Designing an antibody Fv against a Streptomyces STAS domain-containing protein

The site on this Streptomyces STAS domain-containing protein posed a mixed chemical problem. Its helices offered small and aliphatic side chains, its loops were rich in proline, and both acidic and basic residues lay among them. An antibody had to cover the nonpolar surface without leaving those charges poorly partnered. All structures and binding effects described here were computed, and none was measured.

Target: MDATSRTDSVPVKVDPDTSTVWLYGQATGARKALVTQHLAALLSEGRDDITVDLTGATGLSNALLDVFAAIACLMEPPRRLIVHAPASLGIAQRLSARLPKPDSPSLALRLTVLER

Starting Fv: VH: QVQLVQSGGEVKKPGASVKVSCKASGYTFSYYIISWVRQAPGQGLEWMGWIFTDIDFTNYEQKFQGRVTMTTDTSTGTAYMELRSLTSDDTAVYYCAREDLGESKGPGFRLIDVWGQGTTVTVSS VL: DIQLTQSPDSLAVSLGERATINCKSSQSLNEPNIEYFRLAWYQQKPGQPPKLLIYWADNRESGVPDRFSGSGSGTDFTLTISSLQAEDVAVYYCQQASVRSYTFGGGTKVDIK

Predicted complex (target, then binder):
Amino acid sequence: MDATSRTDSVPVKVDPDTSTVWLYGQATGARKALVTQHLAALLSEGRDDITVDLTGATGLSNALLDVFAAIACLMEPPRRLIVHAPASLGIAQRLSARLPKPDSPSLALRLTVLER
Amino acid sequence: QVQLVQSGGEVKKPGASVKVSCKASGYTFSYYIISWVRQAPGQGLEWMGWIFTDIDFTNYEQKFQGRVTMTTDTSTGTAYMELRSLTSDDTAVYYCAREDLGESKGPGFRLIDVWGQGTTVTVSS
Amino acid sequence: DIQLTQSPDSLAVSLGERATINCKSSQSLNEPNIEYFRLAWYQQKPGQPPKLLIYWADNRESGVPDRFSGSGSGTDFTLTISSLQAEDVAVYYCQQASVRSYTFGGGTKVDIK
């Protein structure tokens, strides 16, 4: 129990008015509970599209990808989960590989991945 | 064959807790929501909450918030509902039920398509 | 919160006759740019769990006899059993679903006259 277990990185930013969650830096699985909590709140309390902005992220764990996949499956069209990500993170391919029914046409109505 | 098989009936005293299990089979457990619905004697159906099985994401009806905990064990395909601080008003049959995330009926429609057999919980002094 | 009110509370109908069950929502179930309603009907026989009959207000679930039909829009929905059979003696519930919550109607008991 010491300074080596402490992190000073900016973990997660949330704006309920725009239904947006930002992840910065190396987004590890340690953030799973917090990210799930924020996305769950946006899902339950609003009706707008939900945006996950990863443009400030340098890495993303598969545990967080599992959270995004689950939230997308809970979206009710025309409401979407929109993921903005650097192309270097490979999010579109990685998310597709983790979806419960990858050939489902209804998922394309609920999930949009925008890569640069 | 898709099935939800629940644990047996229980008799509890006021102030105790009960934990009901719901074993799923015949489908991929992590692709669905499990809802819990109860029915007091001679009464209608009352939704208690649901859990998304893959990430333990829960949504509880306000009446039960603080008294209910829903969990899953994805390795066994089992969902659990625990209700604490029981009173005689909690005497009911408790059902688990599977929700289709809109894949079988079309986009975005959430539908309870399979029900467990029910678990009778009796709270009496 | 959306409330569902069913009427009547109970109904007795002669074999082969029509049974009609109403469900009224406190708020419109219309969704913008969507032409379906998130309303379902369930049948519950004594000692059994509920069983899905109708989804999206008017779509029959697989294996449900064609004497069962649903209709309605907005706030007013109807389940019709066109020719009541002995095995249709049950309690019928309407239900709406949203991300936030589910609501069930109070139920309508259908008996043979």

The prefixes H: and L: mark the binder's heavy and light chains, and residues without a prefix belong to the target. Numbering is sequential along each chain. Each candidate was made from the baseline, the best design up to that point, and compared with it. The starting Fv had no reliably modelled binding position.

1. H:F57L in CDR-H2 and L:N33F in CDR-L1 were together predicted to stabilize the complex. A defined pose emerged, with H:L57 against the helical residues T36 and A40 and L:F33 against P78. Leucine plausibly suited those small side chains, and aromatic rings often sit well on proline, but the contributions could not be separated. This candidate became the baseline.

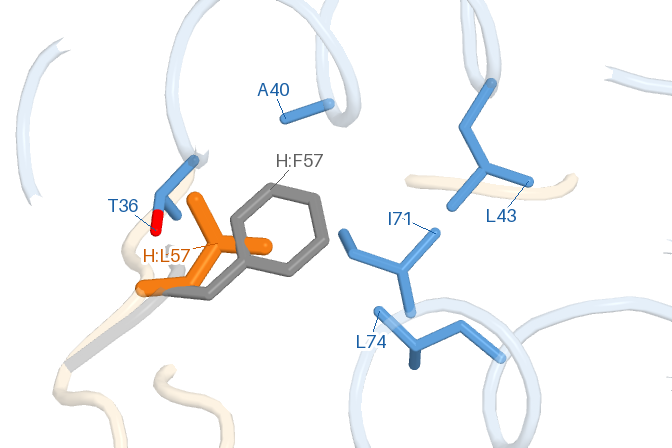
H:F57L is shown near target T36, A40, L43, I71 and L74, with the old side chain gray, the new one orange and the target's residues blue. The close-ups each come from a single predicted structure, whose polar contacts are dashed; only those that persist from model to model count as bonds in the text.

2. With H:F52G in CDR-H2 and H:E103Y in CDR-H3, computed binding went down sharply. H:F52 had covered A70 and L74, while H:E103 had lain against S106 and hydrogen-bonded to its backbone. The candidate had no dependable pose. Stripping the ring from a hydrophobic patch was a likely cost, though replacing the carboxylate may also have mattered. Neither edit was kept.

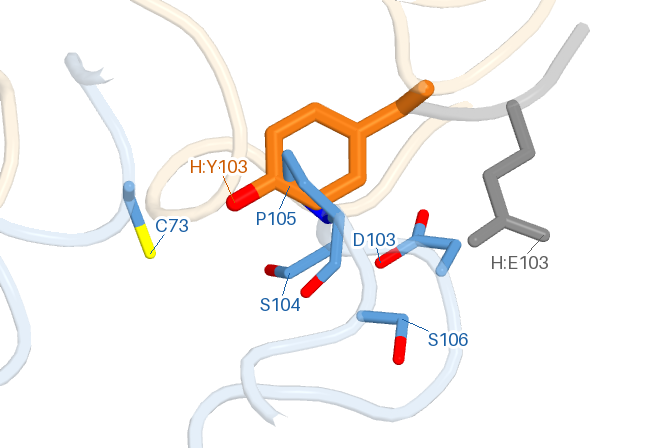
H:E103Y is laid onto the earlier design's pose, near target C73, D103, S104, P105 and S106.

3. The CDR-L1 edits L:F33E and L:Y36F were predicted to destabilize the complex. L:F33 had rested on P78, whereas L:Y36 had no lasting contact with the target, and the edited Fv could not be placed reliably. Glutamate is a poor substitute for a ring against proline, although the lost tyrosine hydroxyl could have acted indirectly. The baseline stood.

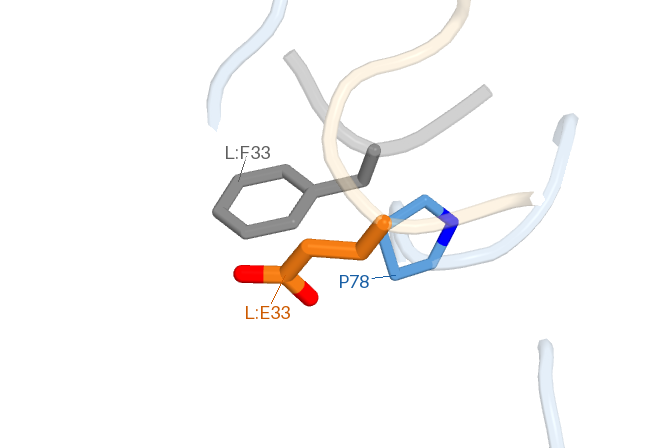
L:F33E is shown beside target P78.

4. Pairing L:E31H in CDR-L1 with L:R100K in CDR-L3 sent computed binding down. In the baseline, L:E31 formed a salt bridge with R47 and L:R100 leaned on S44. Histidine removed the negative charge, and lysine kept the positive one but lacked arginine's flat guanidinium group. With the resulting pose uncertain, neither could be singled out, and both were dropped.

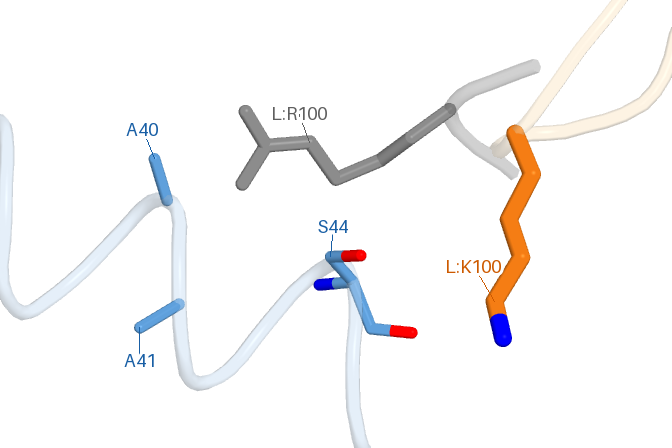
L:R100K is shown near target A40, A41 and S44.

5. Computed binding went up with H:D54R in CDR-H2 and H:S104D in CDR-H3. Neither original residue had engaged the target consistently. H:R54 now formed a salt bridge with D66 and a hydrogen bond to the backbone of R98, despite approaching that residue's positive charge, while H:D104 only grazed K101. The pose also shifted: H:W50 met L74, H:F52 met C73 and H:P107 met S106, while H:T28 left K101 and H:Y31 left A70 and C73. Arginine's reach toward an acid offered a reasonable explanation, but the paired edit and the movement left credit uncertain. This became the baseline.

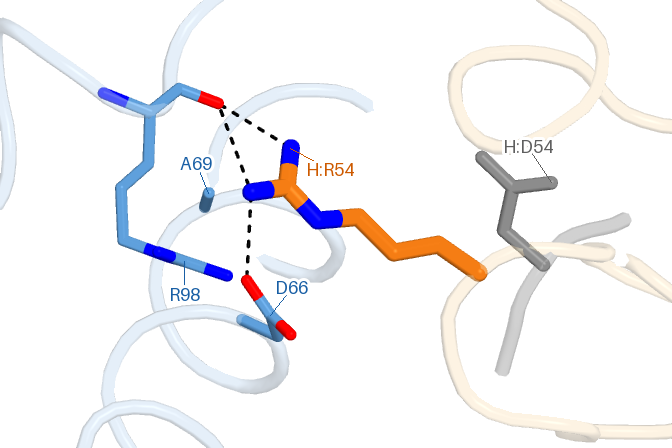
H:D54R is shown near target D66, A69 and R98.

6. A candidate carrying H:R54G and the CDR-L1 edit L:R38V was predicted to destabilize the complex. H:G54 made a backbone hydrogen bond to K32 but gave up the arginine's contacts with D66 and R98. L:V38 lost the salt bridge to E76. H:Y31 picked up R98, but this apparently did not compensate for leaving the target's acids without these partners. The edits were discarded.

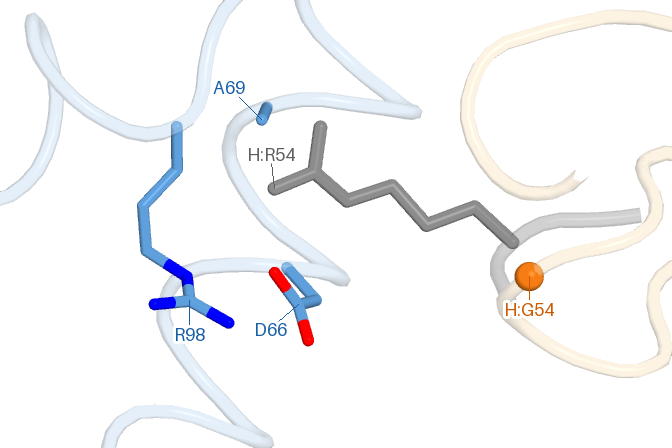
H:R54G is shown near target D66, A69 and R98.

7. H:Y31D in CDR-H1, together with H:D104T, left computed binding essentially unchanged. Aspartate touched P100 as tyrosine had, and threonine lost only a marginal contact with K101. Elsewhere H:L57 left A40, while the like-charge approaches of H:R54 to R98 and L:E31 to E76 disappeared. Small gains and losses may have cancelled, and the baseline was retained.

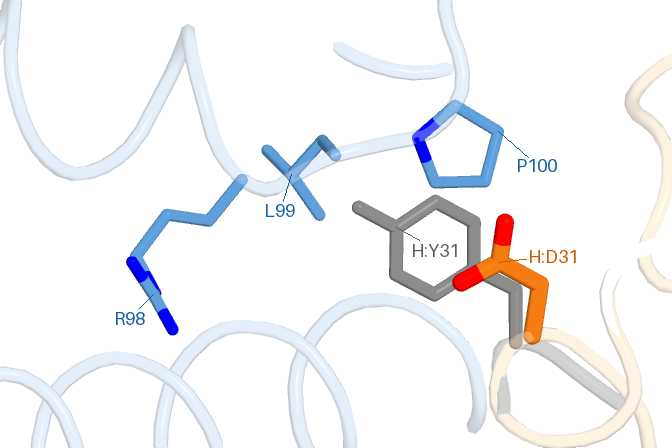
H:Y31D is shown near target R98, L99 and P100.

8. The CDR-H1 pair H:Y31F and H:I33T was predicted neither to stabilize nor to destabilize the complex appreciably. Phenylalanine preserved the contact with P100, and threonine brushed L74 as lightly as isoleucine had. The tyrosine hydroxyl thus seemed dispensable, and H:33 seemed to tolerate a small polar residue. Neither edit went forward.

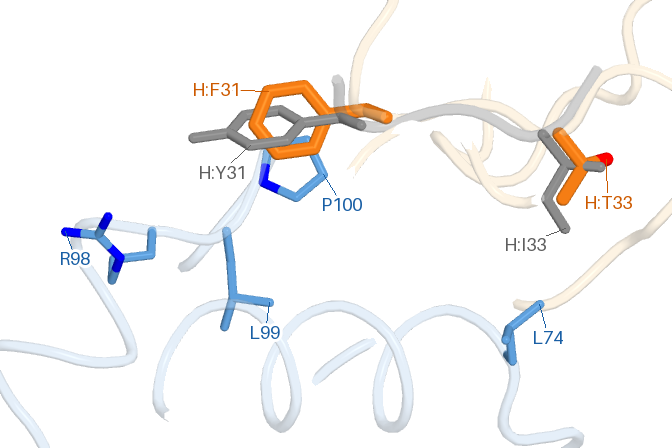
H:Y31F and H:I33T are shown near target L74, R98, L99 and P100.

9. Combining H:I33W with the CDR-H3 edit H:G108E was predicted to destabilize the complex severely. H:I33 had just reached L74, and H:G108 had skimmed M75, P77 and R110. No credible pose remained after both were enlarged. Light contact need not mean spare room: either side chain could have crowded the interface, and losing glycine may have strained the loop. The baseline was unchanged.

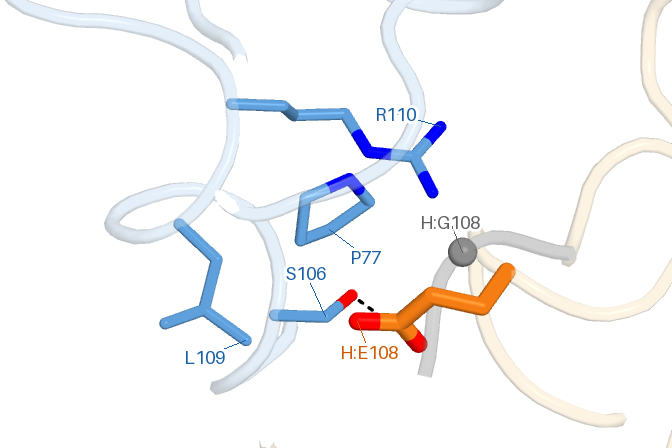
H:G108E is shown near target P77, S106, L109 and R110.

10. For H:F52W with H:E103D, computed binding went down. Tryptophan kept A70 and L74 but lost C73. H:D103 traded a backbone hydrogen bond to K101 for a hydrogen bond to S106 and a salt bridge with R110. H:I55 left K32 as the H:R54 backbone bonded to it, and L:R100 drew near the similarly charged R79. The larger ring may have fitted less well, but these mixed changes gave no clear cause. The candidate was set aside.

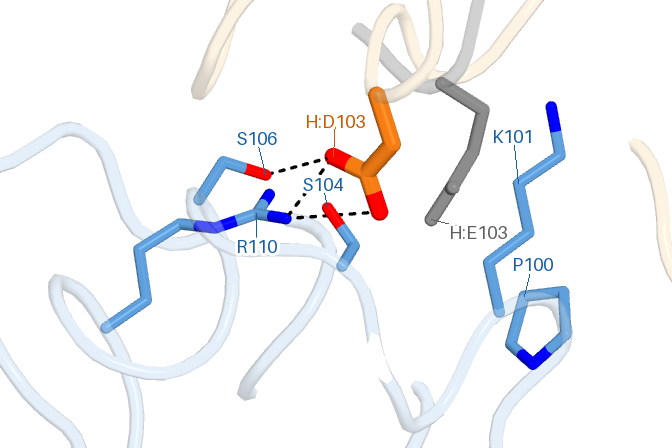
H:E103D is shown near target P100, K101, S104, S106 and R110.

11. H:Y31W and the CDR-L3 edit L:V99Y were predicted to stabilize the complex. Where tyrosine had met only P100, H:W31 also spanned D66, A69 and L99. L:V99 had touched L43 and E76; L:Y99 lay across L43, S44 and L74, with a backbone hydrogen bond to E76. H:R54 exchanged its hydrogen bond to R98 for one to K32, H:E103 bonded to S104, and H:F52 lost C73. Broader coverage by the larger rings probably helped, and both entered the baseline.

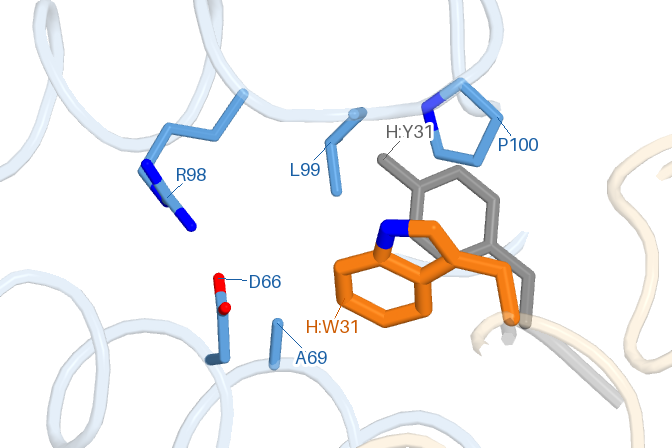
H:Y31W is shown near target D66, A69, R98, L99 and P100.

12. With H:F52Y and L:Y99L, computed binding held about level. H:Y52 covered A70 and L74 as phenylalanine had, while L:L99 retained only L43. H:R54 regained the R98 backbone and H:P107 reached P77, but H:W31 left D66 and L:I34 left P77. Either the tyrosine's extra contacts at L:99 were worth little or the other changes offset their loss. The baseline stayed.

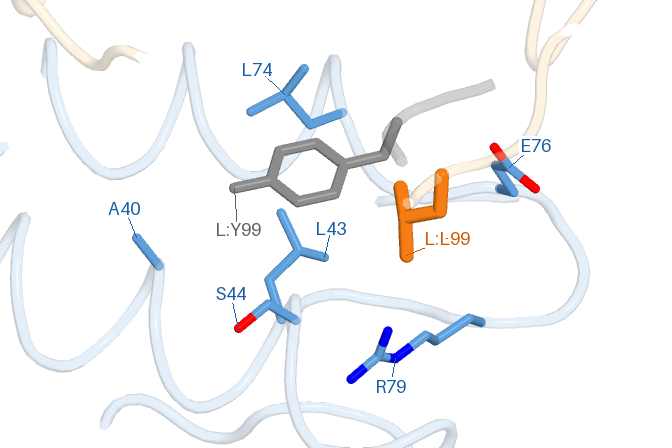
L:Y99L is shown near target A40, L43, S44, L74, E76 and R79.

13. The CDR-H3 edits H:P107G and H:R110Y brought computed binding down. Proline had fitted against S106 and L109, whereas glycine scarcely reached S106. H:Y110 turned a faint contact with L74 into packing and a hydrogen bond to its backbone, but L:Y99 lost L43 and S44, and L:I34 lost P77. Losing proline's surface and rigidity, or disturbing the light chain's fit, may have outweighed that local gain. Both edits were dropped.

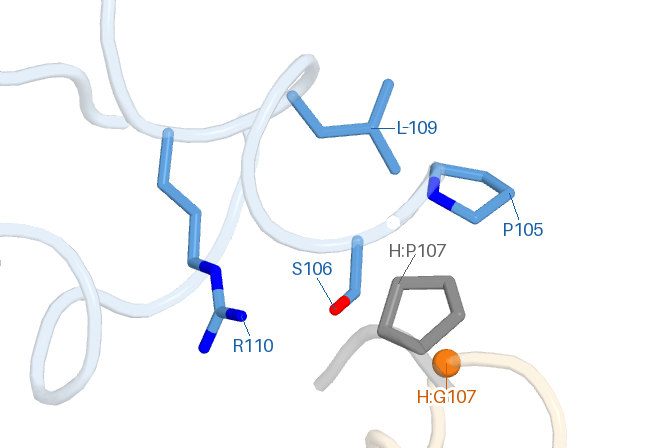
H:P107G is shown near target P105, S106, L109 and R110.

14. H:F52Y, this time with L:E31Y, was predicted to stabilize the complex. H:Y52 again kept A70 and L74. L:E31, which in this baseline sat near the like-charged E76, gave way to a ring resting on P77. L:P32 gained P78, and H:W31 and H:R54 engaged R98, while contacts of H:W31 with D66, H:W50 with L74 and L:I34 with P77 lapsed. Relieving repulsion while covering proline was a plausible explanation, though neither edit was tested alone. Both were kept.

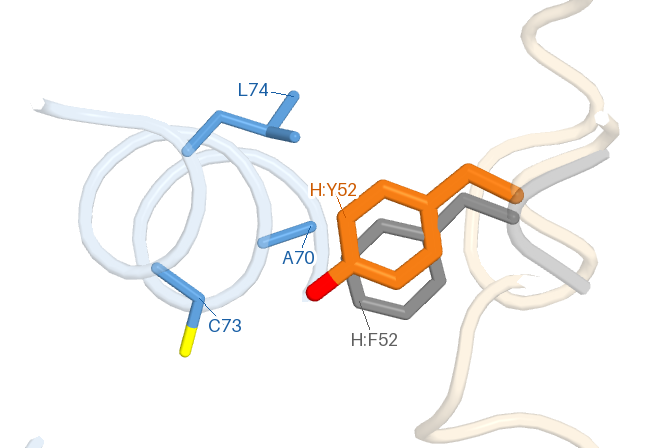
H:F52Y is shown near target A70, C73 and L74.

Candidate 14 was the best design overall, with a confidently modelled interface and computed binding far above that of the start. It carried H:Y31W, H:F52Y, H:D54R, H:F57L, H:S104D, L:E31Y, L:N33F and L:V99Y.

Final Fv: VH: QVQLVQSGGEVKKPGASVKVSCKASGYTFSWYIISWVRQAPGQGLEWMGWIYTRIDLTNYEQKFQGRVTMTTDTSTGTAYMELRSLTSDDTAVYYCAREDLGEDKGPGFRLIDVWGQGTTVTVSS VL: DIQLTQSPDSLAVSLGERATINCKSSQSLNYPFIEYFRLAWYQQKPGQPPKLLIYWADNRESGVPDRFSGSGSGTDFTLTISSLQAEDVAVYYCQQASYRSYTFGGGTKVDIK

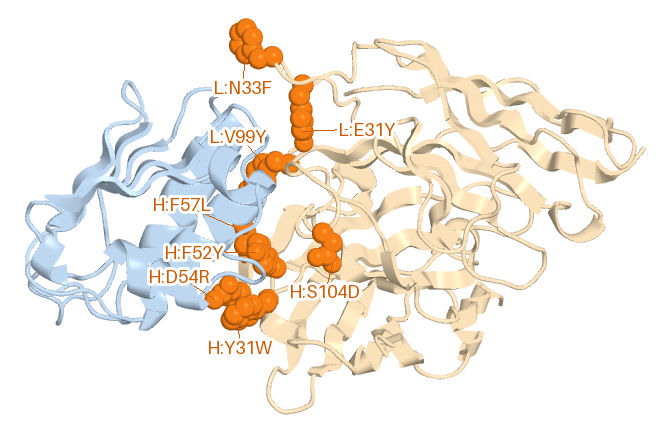
The whole final complex is shown with the target pale blue, the binder pale orange and the side chains that differ from the start as orange spheres.

Since edits always came in pairs, preferences at single positions remained inferences. Over the helices, the predictions favored phenylalanine or tyrosine at H:52 on A70 and L74, flanked by aliphatic H:I55 and H:L57 toward T36, V67 and A40. They favored tryptophan at H:31 across R98 to P100, aromatic rings at L:31 and L:33 on P77 and P78, and tyrosine, or perhaps leucine, at L:99 beside L43. Among the charges, they favored arginines at H:54 and L:38 facing D66 and E76, and retaining L:R100 at S44. In the final model, CDR-H3 met R110 and K101 through the acids H:E103 and H:D104, the latter seemingly replaceable, while H:L101 covered C73 and H:P107 covered P77 and L109. The predictions argued against glycine at H:52, H:54 or H:107, tryptophan at H:52, acids at L:31 or L:33 beside the E76 to P78 loop, and added bulk at H:33 and H:108 together.